Engineer: What is the target?

Analyst: An acyl-CoA synthetase (AMP-forming), or AMP-acid ligase II, from Gordonia terrae, possibly just one domain of it. The site combines a strand surface around Gly34 and Val42 with helical residues, including Arg95, Arg98 and Trp102.

Engineer: The target sequence is: MKDMIISGGENIYPREIEDVLFGMDGIADAAVVGVPSDKWGVSPVAVVVASPDSVITGDDVLAHCRAHLARFKAPVDVLFVDVLPRNAVGKVLKRELRAPFWDGRARSVN

The binder, a nanobody numbered sequentially along its chain, starts as: EVQLVESGGGLVQAGGSLRLSCVASGIDIEDDLLAWYRQPPGNERDWVATIADSKTIYADSVKGRFTVSRDNAKNTLYLQMNSLEPEDTATYYCWDDDDQIWGQGTLVTVSS

Co-folded model of the target and the binder:
């Protein structure tokens, strides 16, 4: 049984998951957002921009994360997007990325 | 540089109410996903409530009794706890998911 709560009581920085993502060939950009979980409250989802010539899949990304992170830290799903929205100082606008999950149209994660 | 500081905990009789505050400094929480968790004595940390934009969700054990809210002008997250039960005794932590930061916690003790 895995603990679905990524925020699991310690100072877990978002950079840890994102750093693992950036270590994977075929990823041009990445961010991690929190999505609703009926059981755990919030679960992490990786939002990934694939490199132009990449053939990576969501399953490839999940397997990579699970190989490099403790089980409870790994994202529960992967989404591919064309670009990550950023503000003028380069910070990813995570509200925009997570909004569909919180508007009631996204699936709940377990 | 970035901190979340909870307050408002204390000793309360069953059936009573408390309002917890979580004040953020060094960051702006306006667009952040924020949550409350609690750790009962000798137990694992459990999820309590989450607020993202205008959406709120609650653990079944607190639904109808607790209300999460935020005041962006004060950079503060709140948890209104009503109809408290001894099972609500715990250290309560606020969580900012965007910045991945925990507060230090505030102790709530509910006496029977």
């Amino acid at each position: 049984m895995k603990d679905m709560i990524i925020s699991g009581g310690e100072n877990i920085y978002p950079r840890e998951i994102e750093d693992v993502l950036f270590g994977m060939d075929g990823i041009a950009d990445a961010a991690v957002v929190g999505v609703p979980s009926d059981k755990w409250g919030v679960s992490p989802v990786a939002v990934v921009v694939a490199s132009p010539d990449s053939v990576i899949t969501g399953d490839d990304v999940l397997a990579h994360c699970r190989a490099h992170l403790a089980r409870f830290k790994a994202p529960v799903d992967v989404l591919f997007v064309d670009v990550l929205p950023r503000n003028a100082v380069g910070k990813v606008l995570k509200r925009e990325l997570r909004a569909p999950f919180w508007d009631g149209r996204a699936r709940s994660v377990n | 540089e970035v901190q979340l500081v909870e307050s408002g905990g204390g000793l309360v009789q069953a059936g009573g109410s408390l309002r917890l505050s979580c004040v953020a400094s060094g960051i702006d929480i306006e667009d952040d996903l924020l949550a409350w968790y609690r750790q009962p004595p000798g137990n694992e940390r459990d999820w309590v409530a989450t607020i993202a934009d205008s959406k709120t969700i609650y653990a079944d054990s607190v639904k109808g009794r607790f209300t999460v809210s935020r005041d962006n002008a004060k950079n503060t997250l709140y948890l209104q706890m009503n109809s408290l039960e001894p099972e609500d005794t715990a250290t309560y932590y606020c969580w900012d998911d965007d910045d991945q930061i925990w507060g230090q916690g505030t102790l709530v003790t509910v006496s029977s």

How do they fit together?

Analyst: Every structure and binding outcome here is a computed prediction, not a measurement. The binder's Leu33 lies against the target's Gly34, Val42, Arg98 and Trp102, with acidic residues meeting the arginines alongside. Each variant is compared with the parent sequence, meaning the best design so far.

Engineer: Is binding to the target diminished in the variant with D31W and L33M, both in CDR1?

Analyst: Yes, the prediction is that it is greatly diminished. In the parent sequence, Asp31 forms a salt bridge with the target's Arg95, which tryptophan cannot do, and Leu33 supplies branched hydrophobic packing. The variant has no reliable pose, and either substitution could be responsible.

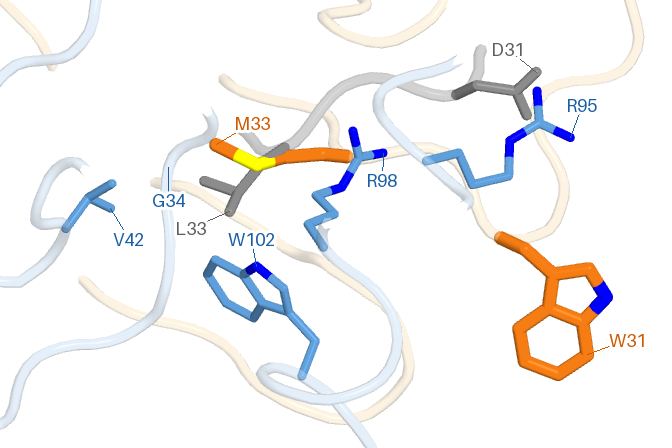
D31W and L33M near the target's Val42, Arg95, Arg98 and Trp102, with old side chains gray, new ones orange and target residues blue. Each close-up shows one of several predicted models, with close polar atoms joined by dashes; the text counts only contacts that most of the models share.

Engineer: Does L33W with D98E reduce binding?

Analyst: Yes, it sharply reduces predicted binding, and the binder cannot be placed with confidence. Tryptophan may crowd the space Leu33 fills, or glutamate's extra length may upset the salt bridge from Asp98, in CDR3, to the target's Arg98.

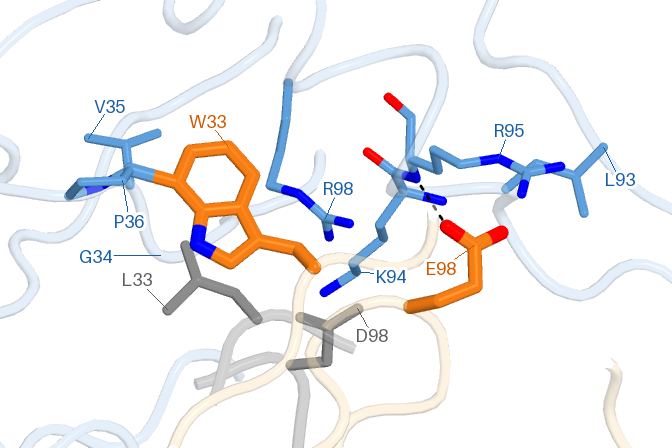
L33W and D98E with the target's Gly34, Lys94, Arg95 and Arg98.

Engineer: Is L33M with D98E a gain-of-affinity combination?

Analyst: No, modelled affinity falls steeply, again without a dependable pose. These substitutions preserve hydrophobicity and charge, so exact shape probably matters at one or both positions.

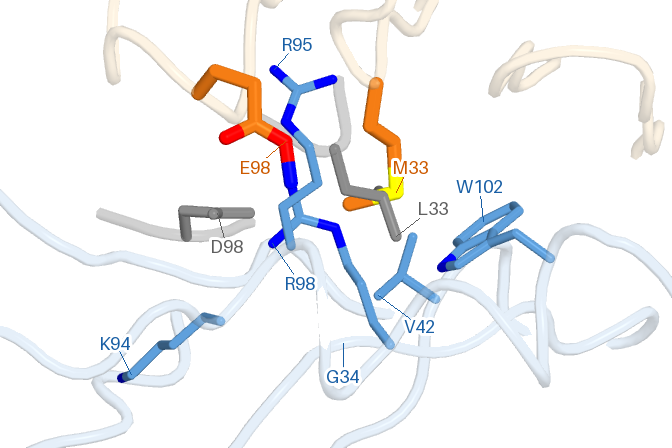
L33M and D98E beside the target's Gly34, Val42, Arg98 and Trp102.

Engineer: Is binding enhanced by the D99E variant, in CDR3?

Analyst: No, it is predicted to be much diminished. Asp99 only grazes the target's Pro14 and Lys91, yet with glutamate no convincing complex emerges. Such faint contacts do not explain the loss.

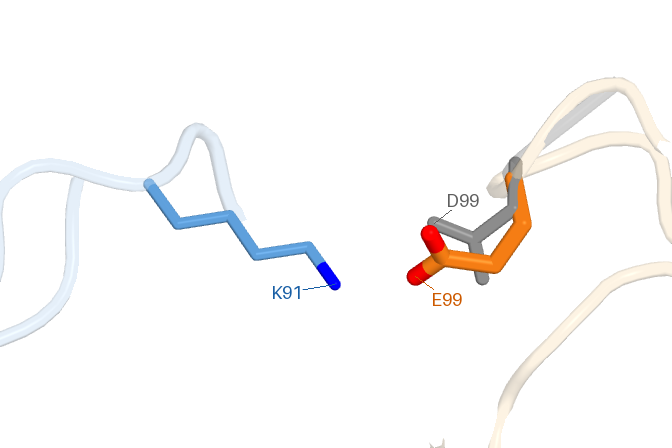
D99E, overlaid on the parent sequence's pose, near the target's Lys91.

Engineer: Which better describes the variant with D31E and L33F: a stronger binder than the parent sequence, or a weaker one?

Analyst: A far weaker one, as modelled, with an uncertain placement. Glutamate keeps the charge facing the target's Arg95 but extends its reach, while phenylalanine puts a rigid ring where leucine fits against Val42 and Trp102. Their effects cannot be separated.

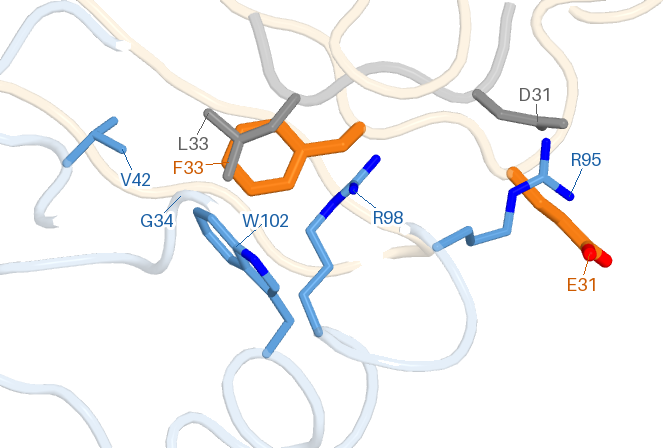
D31E and L33F among the target's Gly34, Val42, Arg95, Arg98 and Trp102.

Engineer: How does D97S, in CDR3, look for binding?

Analyst: Poor; predicted binding deteriorates badly, and no trustworthy pose remains. Asp97 hydrogen-bonds to the backbone of the target's Gly34. Serine may be too small either to keep that bond or to replace it with packing.

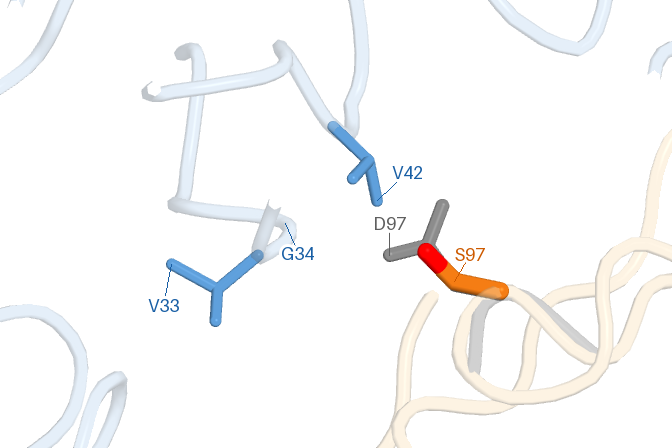
D97S, superimposed on the parent sequence's pose, with the target's Val33, Gly34 and Val42.

Engineer: Is binding diminished in the variant with S54E and I57D, both in CDR2?

Analyst: No, it is predicted to be enhanced, and this becomes the parent sequence. Ile57 rests on the target's Trp102, whereas Asp57 lies against Arg105 and forms a salt bridge with it. Position 54 makes no lasting contact either way, so the new charge pair is the likelier cause, though it is not isolated. The pose also shifts, and the binder's Gln100 leaves the target's Pro14.

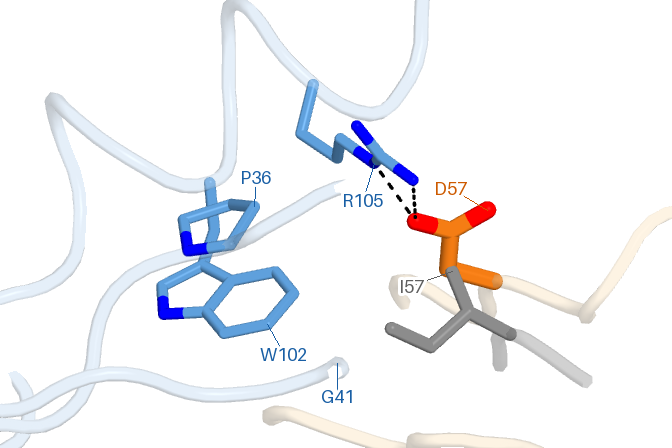
I57D with the target's Pro36, Gly41, Trp102 and Arg105.

Engineer: Does D97F reduce binding?

Analyst: No, it increases computed binding, and Phe97 is carried forward. The hydrogen bond to the target's Gly34 gives way to a ring packed against Pro14, Val33, Gly34 and Val42. This nonpolar patch seems to reward being covered, which serine could hardly do. The pose shifts again: the binder's Glu54 gains a backbone hydrogen bond with the target's Ser108, and Lys55 engages Trp102 and the Arg105 backbone, while Asp31 loses its packing on Arg95.

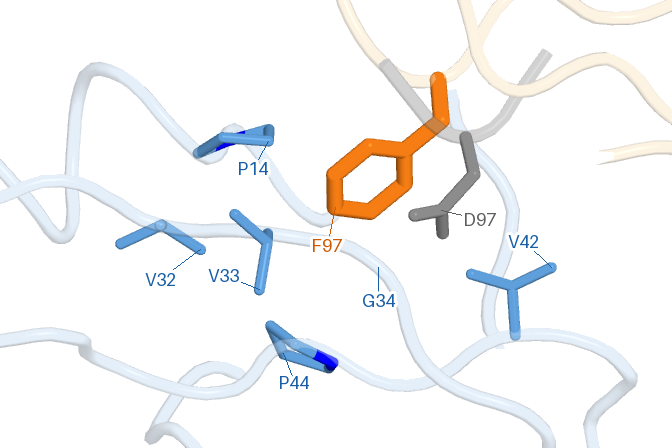
D97F with the target's Pro14, Val33, Gly34, Val42 and Pro44.

Engineer: Is D53I, in CDR2, a gain-of-affinity substitution?

Analyst: No, it greatly reduces predicted affinity. Asp53 forms salt bridges with the target's Arg95 and Arg98, but isoleucine keeps no stable contact, probably because it offers them no polar partner. The binder's Thr56 also loses a hydrogen bond to the target's Ala106, and Asp57 its packing on Arg105. Asp31 returning to pack on Arg95 does not compensate.

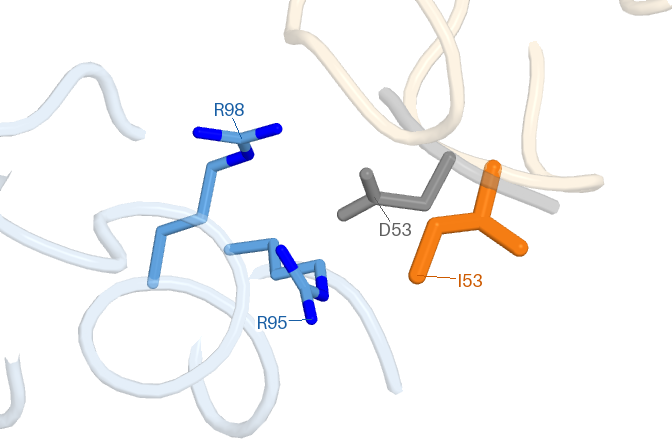
D53I beside the target's Arg95 and Arg98.

Engineer: Is binding enhanced by the L33R variant?

Analyst: No, modelled binding is severely diminished, leaving no credible pose. This substitution tests position 33 alone. It puts a long, positive side chain where leucine meets the target's Val42 and Trp102, right beside Arg98, so both fit and charge are probably unfavorable.

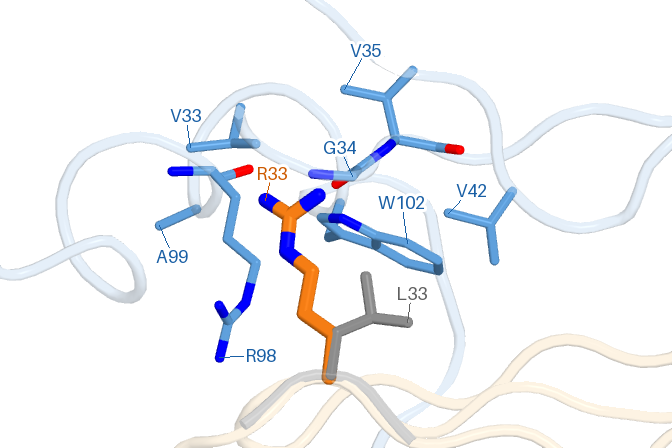
L33R, laid onto the parent sequence's pose, among the target's Gly34, Val42, Arg98 and Trp102.

Engineer: Is the variant with D53E and K55P a stronger binder than the parent sequence, or a weaker one?

Analyst: Neither; it is expected to bind about equivalently, so the parent sequence stays. Glu53 still lies against the target's Arg95 but forms a salt bridge only with Arg98. Pro55 keeps lysine's contact with Trp102, losing the packing on Arg105 and the hydrogen bonds to the Asp103 and Arg105 backbone. The binder's Asp57 also stops packing on Arg105. The contacts do not show why these losses cost so little.

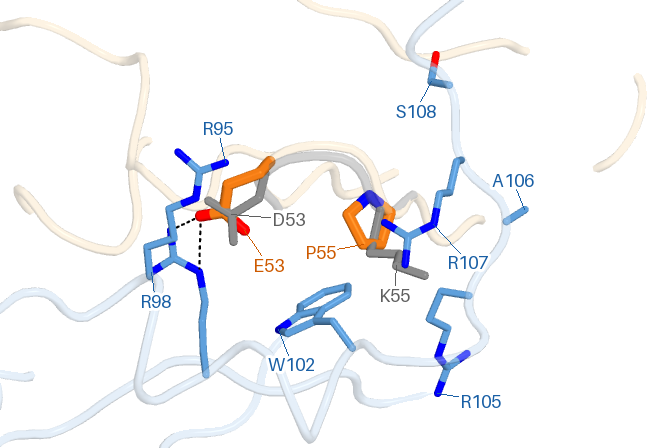
D53E and K55P with the target's Arg95, Arg98, Trp102 and Arg105.

Engineer: How does D57E look for binding?

Analyst: Poor; binding deteriorates in the prediction. Glutamate retains the salt bridge to the target's Arg105 and adds contact with Trp102, but the binder's Lys55 loses its hydrogen bonds to the Asp103 and Arg105 backbone. The longer side chain may preserve the charge pair at the expense of the loop's fit.

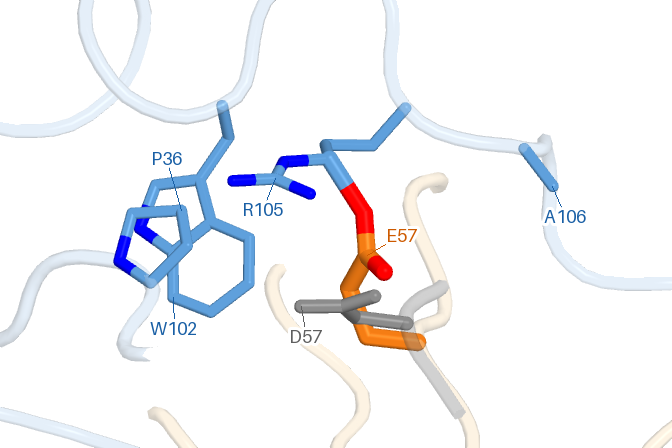
D57E near the target's Pro36, Trp102, Arg105 and Ala106.

Engineer: Is binding diminished in the E54L variant?

Analyst: No, predicted binding is essentially undiminished, and Glu54 stays. Both residues bond to the target's Ser108 backbone to backbone, which needs no particular side chain. That also points to Asp57 as the source of the earlier paired gain.

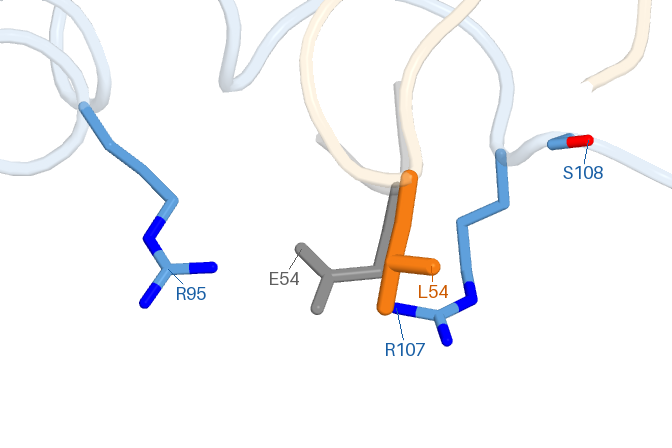
E54L with the target's Arg95, Arg107 and Ser108.

Engineer: Does T56S with Q100V reduce binding?

Analyst: No, modelled binding holds, though neither substitution is adopted. In CDR2, Ser56 keeps the backbone pairing with the target's Ala106 and the contact with Ser108. It loses threonine's additional hydrogen bond to Ala106, while the binder's Glu54 gains one to Ser108. In CDR3, Val100 lies against the target's Tyr13 and Pro14, as glutamine does in the current parent sequence.

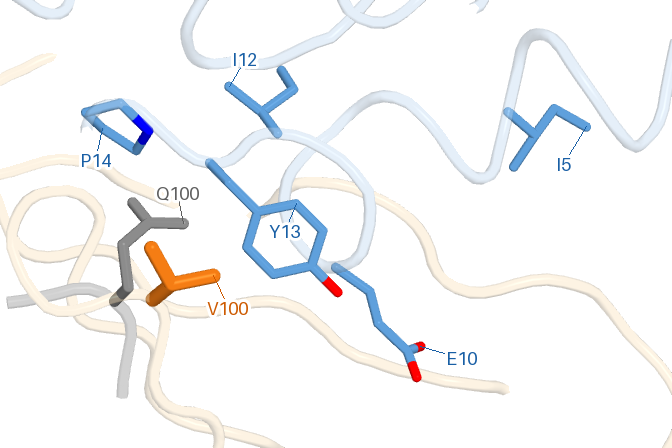
Q100V beside the target's Ile12, Tyr13 and Pro14.

Engineer: Is A52Y with D53W a gain-of-affinity combination?

Analyst: No, expected affinity drops heavily, and the binder finds no well-defined position. Little Ala52 sits against the target's Trp102, and Asp53 pairs with Arg95 and Arg98. Adjacent aromatic rings may overcrowd CDR2 as well as removing that charge, but neither can be singled out.

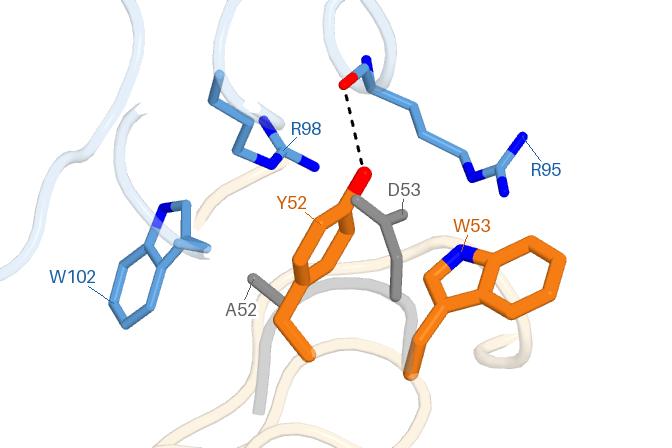
A52Y and D53W with the target's Arg95, Arg98 and Trp102.

Engineer: Is binding enhanced by the Q100A variant?

Analyst: Yes, it is predicted to be enhanced, and this becomes the parent sequence. Alanine keeps glutamine's contact with the target's Tyr13 and gives up Pro14. Reduced contact does not explain a gain, although a smaller side chain might let CDR3 settle more comfortably.

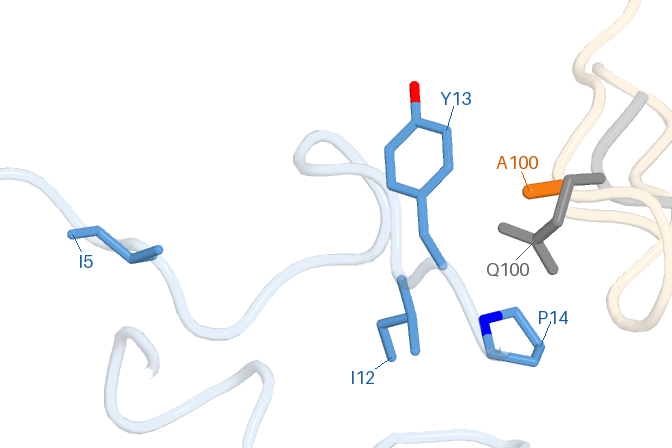
Q100A near the target's Ile5, Ile12, Tyr13 and Pro14.

Engineer: Which better describes the D53Y variant: a stronger binder than the parent sequence, or a weaker one?

Analyst: Neither; computed binding is about equivalent, and Asp53 stays. Tyrosine gives up the salt bridges but packs against the target's Arg95 and hydrogen-bonds to it. The binder's Asp31 also packs on Arg95, and Glu54 gains a salt bridge with Arg107. A suitable polar group, which isoleucine lacks, can apparently stand in for charge here.

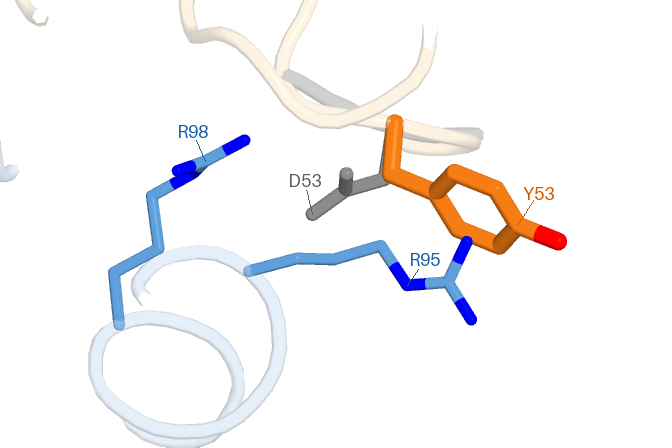
D53Y with the target's Arg95 and Arg98.

Engineer: How does D57N look for binding?

Analyst: Poor; predicted binding weakens. Asparagine is about aspartate's size but neutral, and it only brushes the target's Arg105 and nearby residues, with no salt bridge. The binder's Glu54 loses its backbone bond to Ser108, and Lys55 its hold on Arg105. Taken with D57E, this suggests that both charge and length matter.

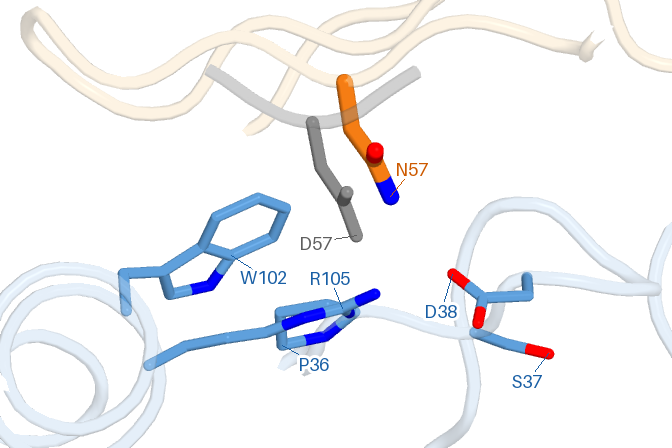
D57N among the target's Pro36, Asp38, Trp102 and Arg105.

Engineer: Which design is best overall?

Analyst: The one carrying S54E, I57D, D97F and Q100A. It is predicted to bind far better than the starting design, with a confidently modelled interface.

Its sequence is: EVQLVESGGGLVQAGGSLRLSCVASGIDIEDDLLAWYRQPPGNERDWVATIADEKTDYADSVKGRFTVSRDNAKNTLYLQMNSLEPEDTATYYCWDFDDAIWGQGTLVTVSS

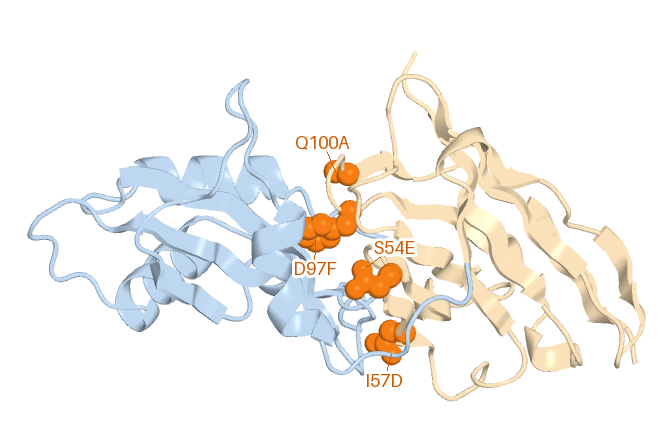
The whole final complex, with the target pale blue, the binder pale orange and side chains that differ from the start as orange spheres.

Engineer: What does this target want from a binder?

Analyst: The predictions favor a closely fitted hydrophobic center: the binder's Leu33 against the target's Val42 and Trp102, and Phe97 covering the patch from Pro14 to Val33, Gly34, Val42 and Pro44. Around it they favor aspartates facing the target's arginines, with the binder's Asp31 at Arg95, Asp98 at Arg98, Asp53 at both and Asp57 at Arg105. Position 57 prefers a short acid, whereas 53 also accepts tyrosine, or glutamate alongside K55P. The binder's positions 54 and 56 hold the target's loop at Ser108 and Ala106 largely through backbone bonds and allow some side-chain variety. Alanine is favored at 100.

The predictions argue against arginine at 33, isoleucine at 53, serine at 97, glutamate or asparagine at 57, and glutamate at 99. The other substitutions at 33, those at 31 and 98, and the aromatic pair at 52 and 53 also fare badly, but only combinations are tested, so their individual costs remain uncertain.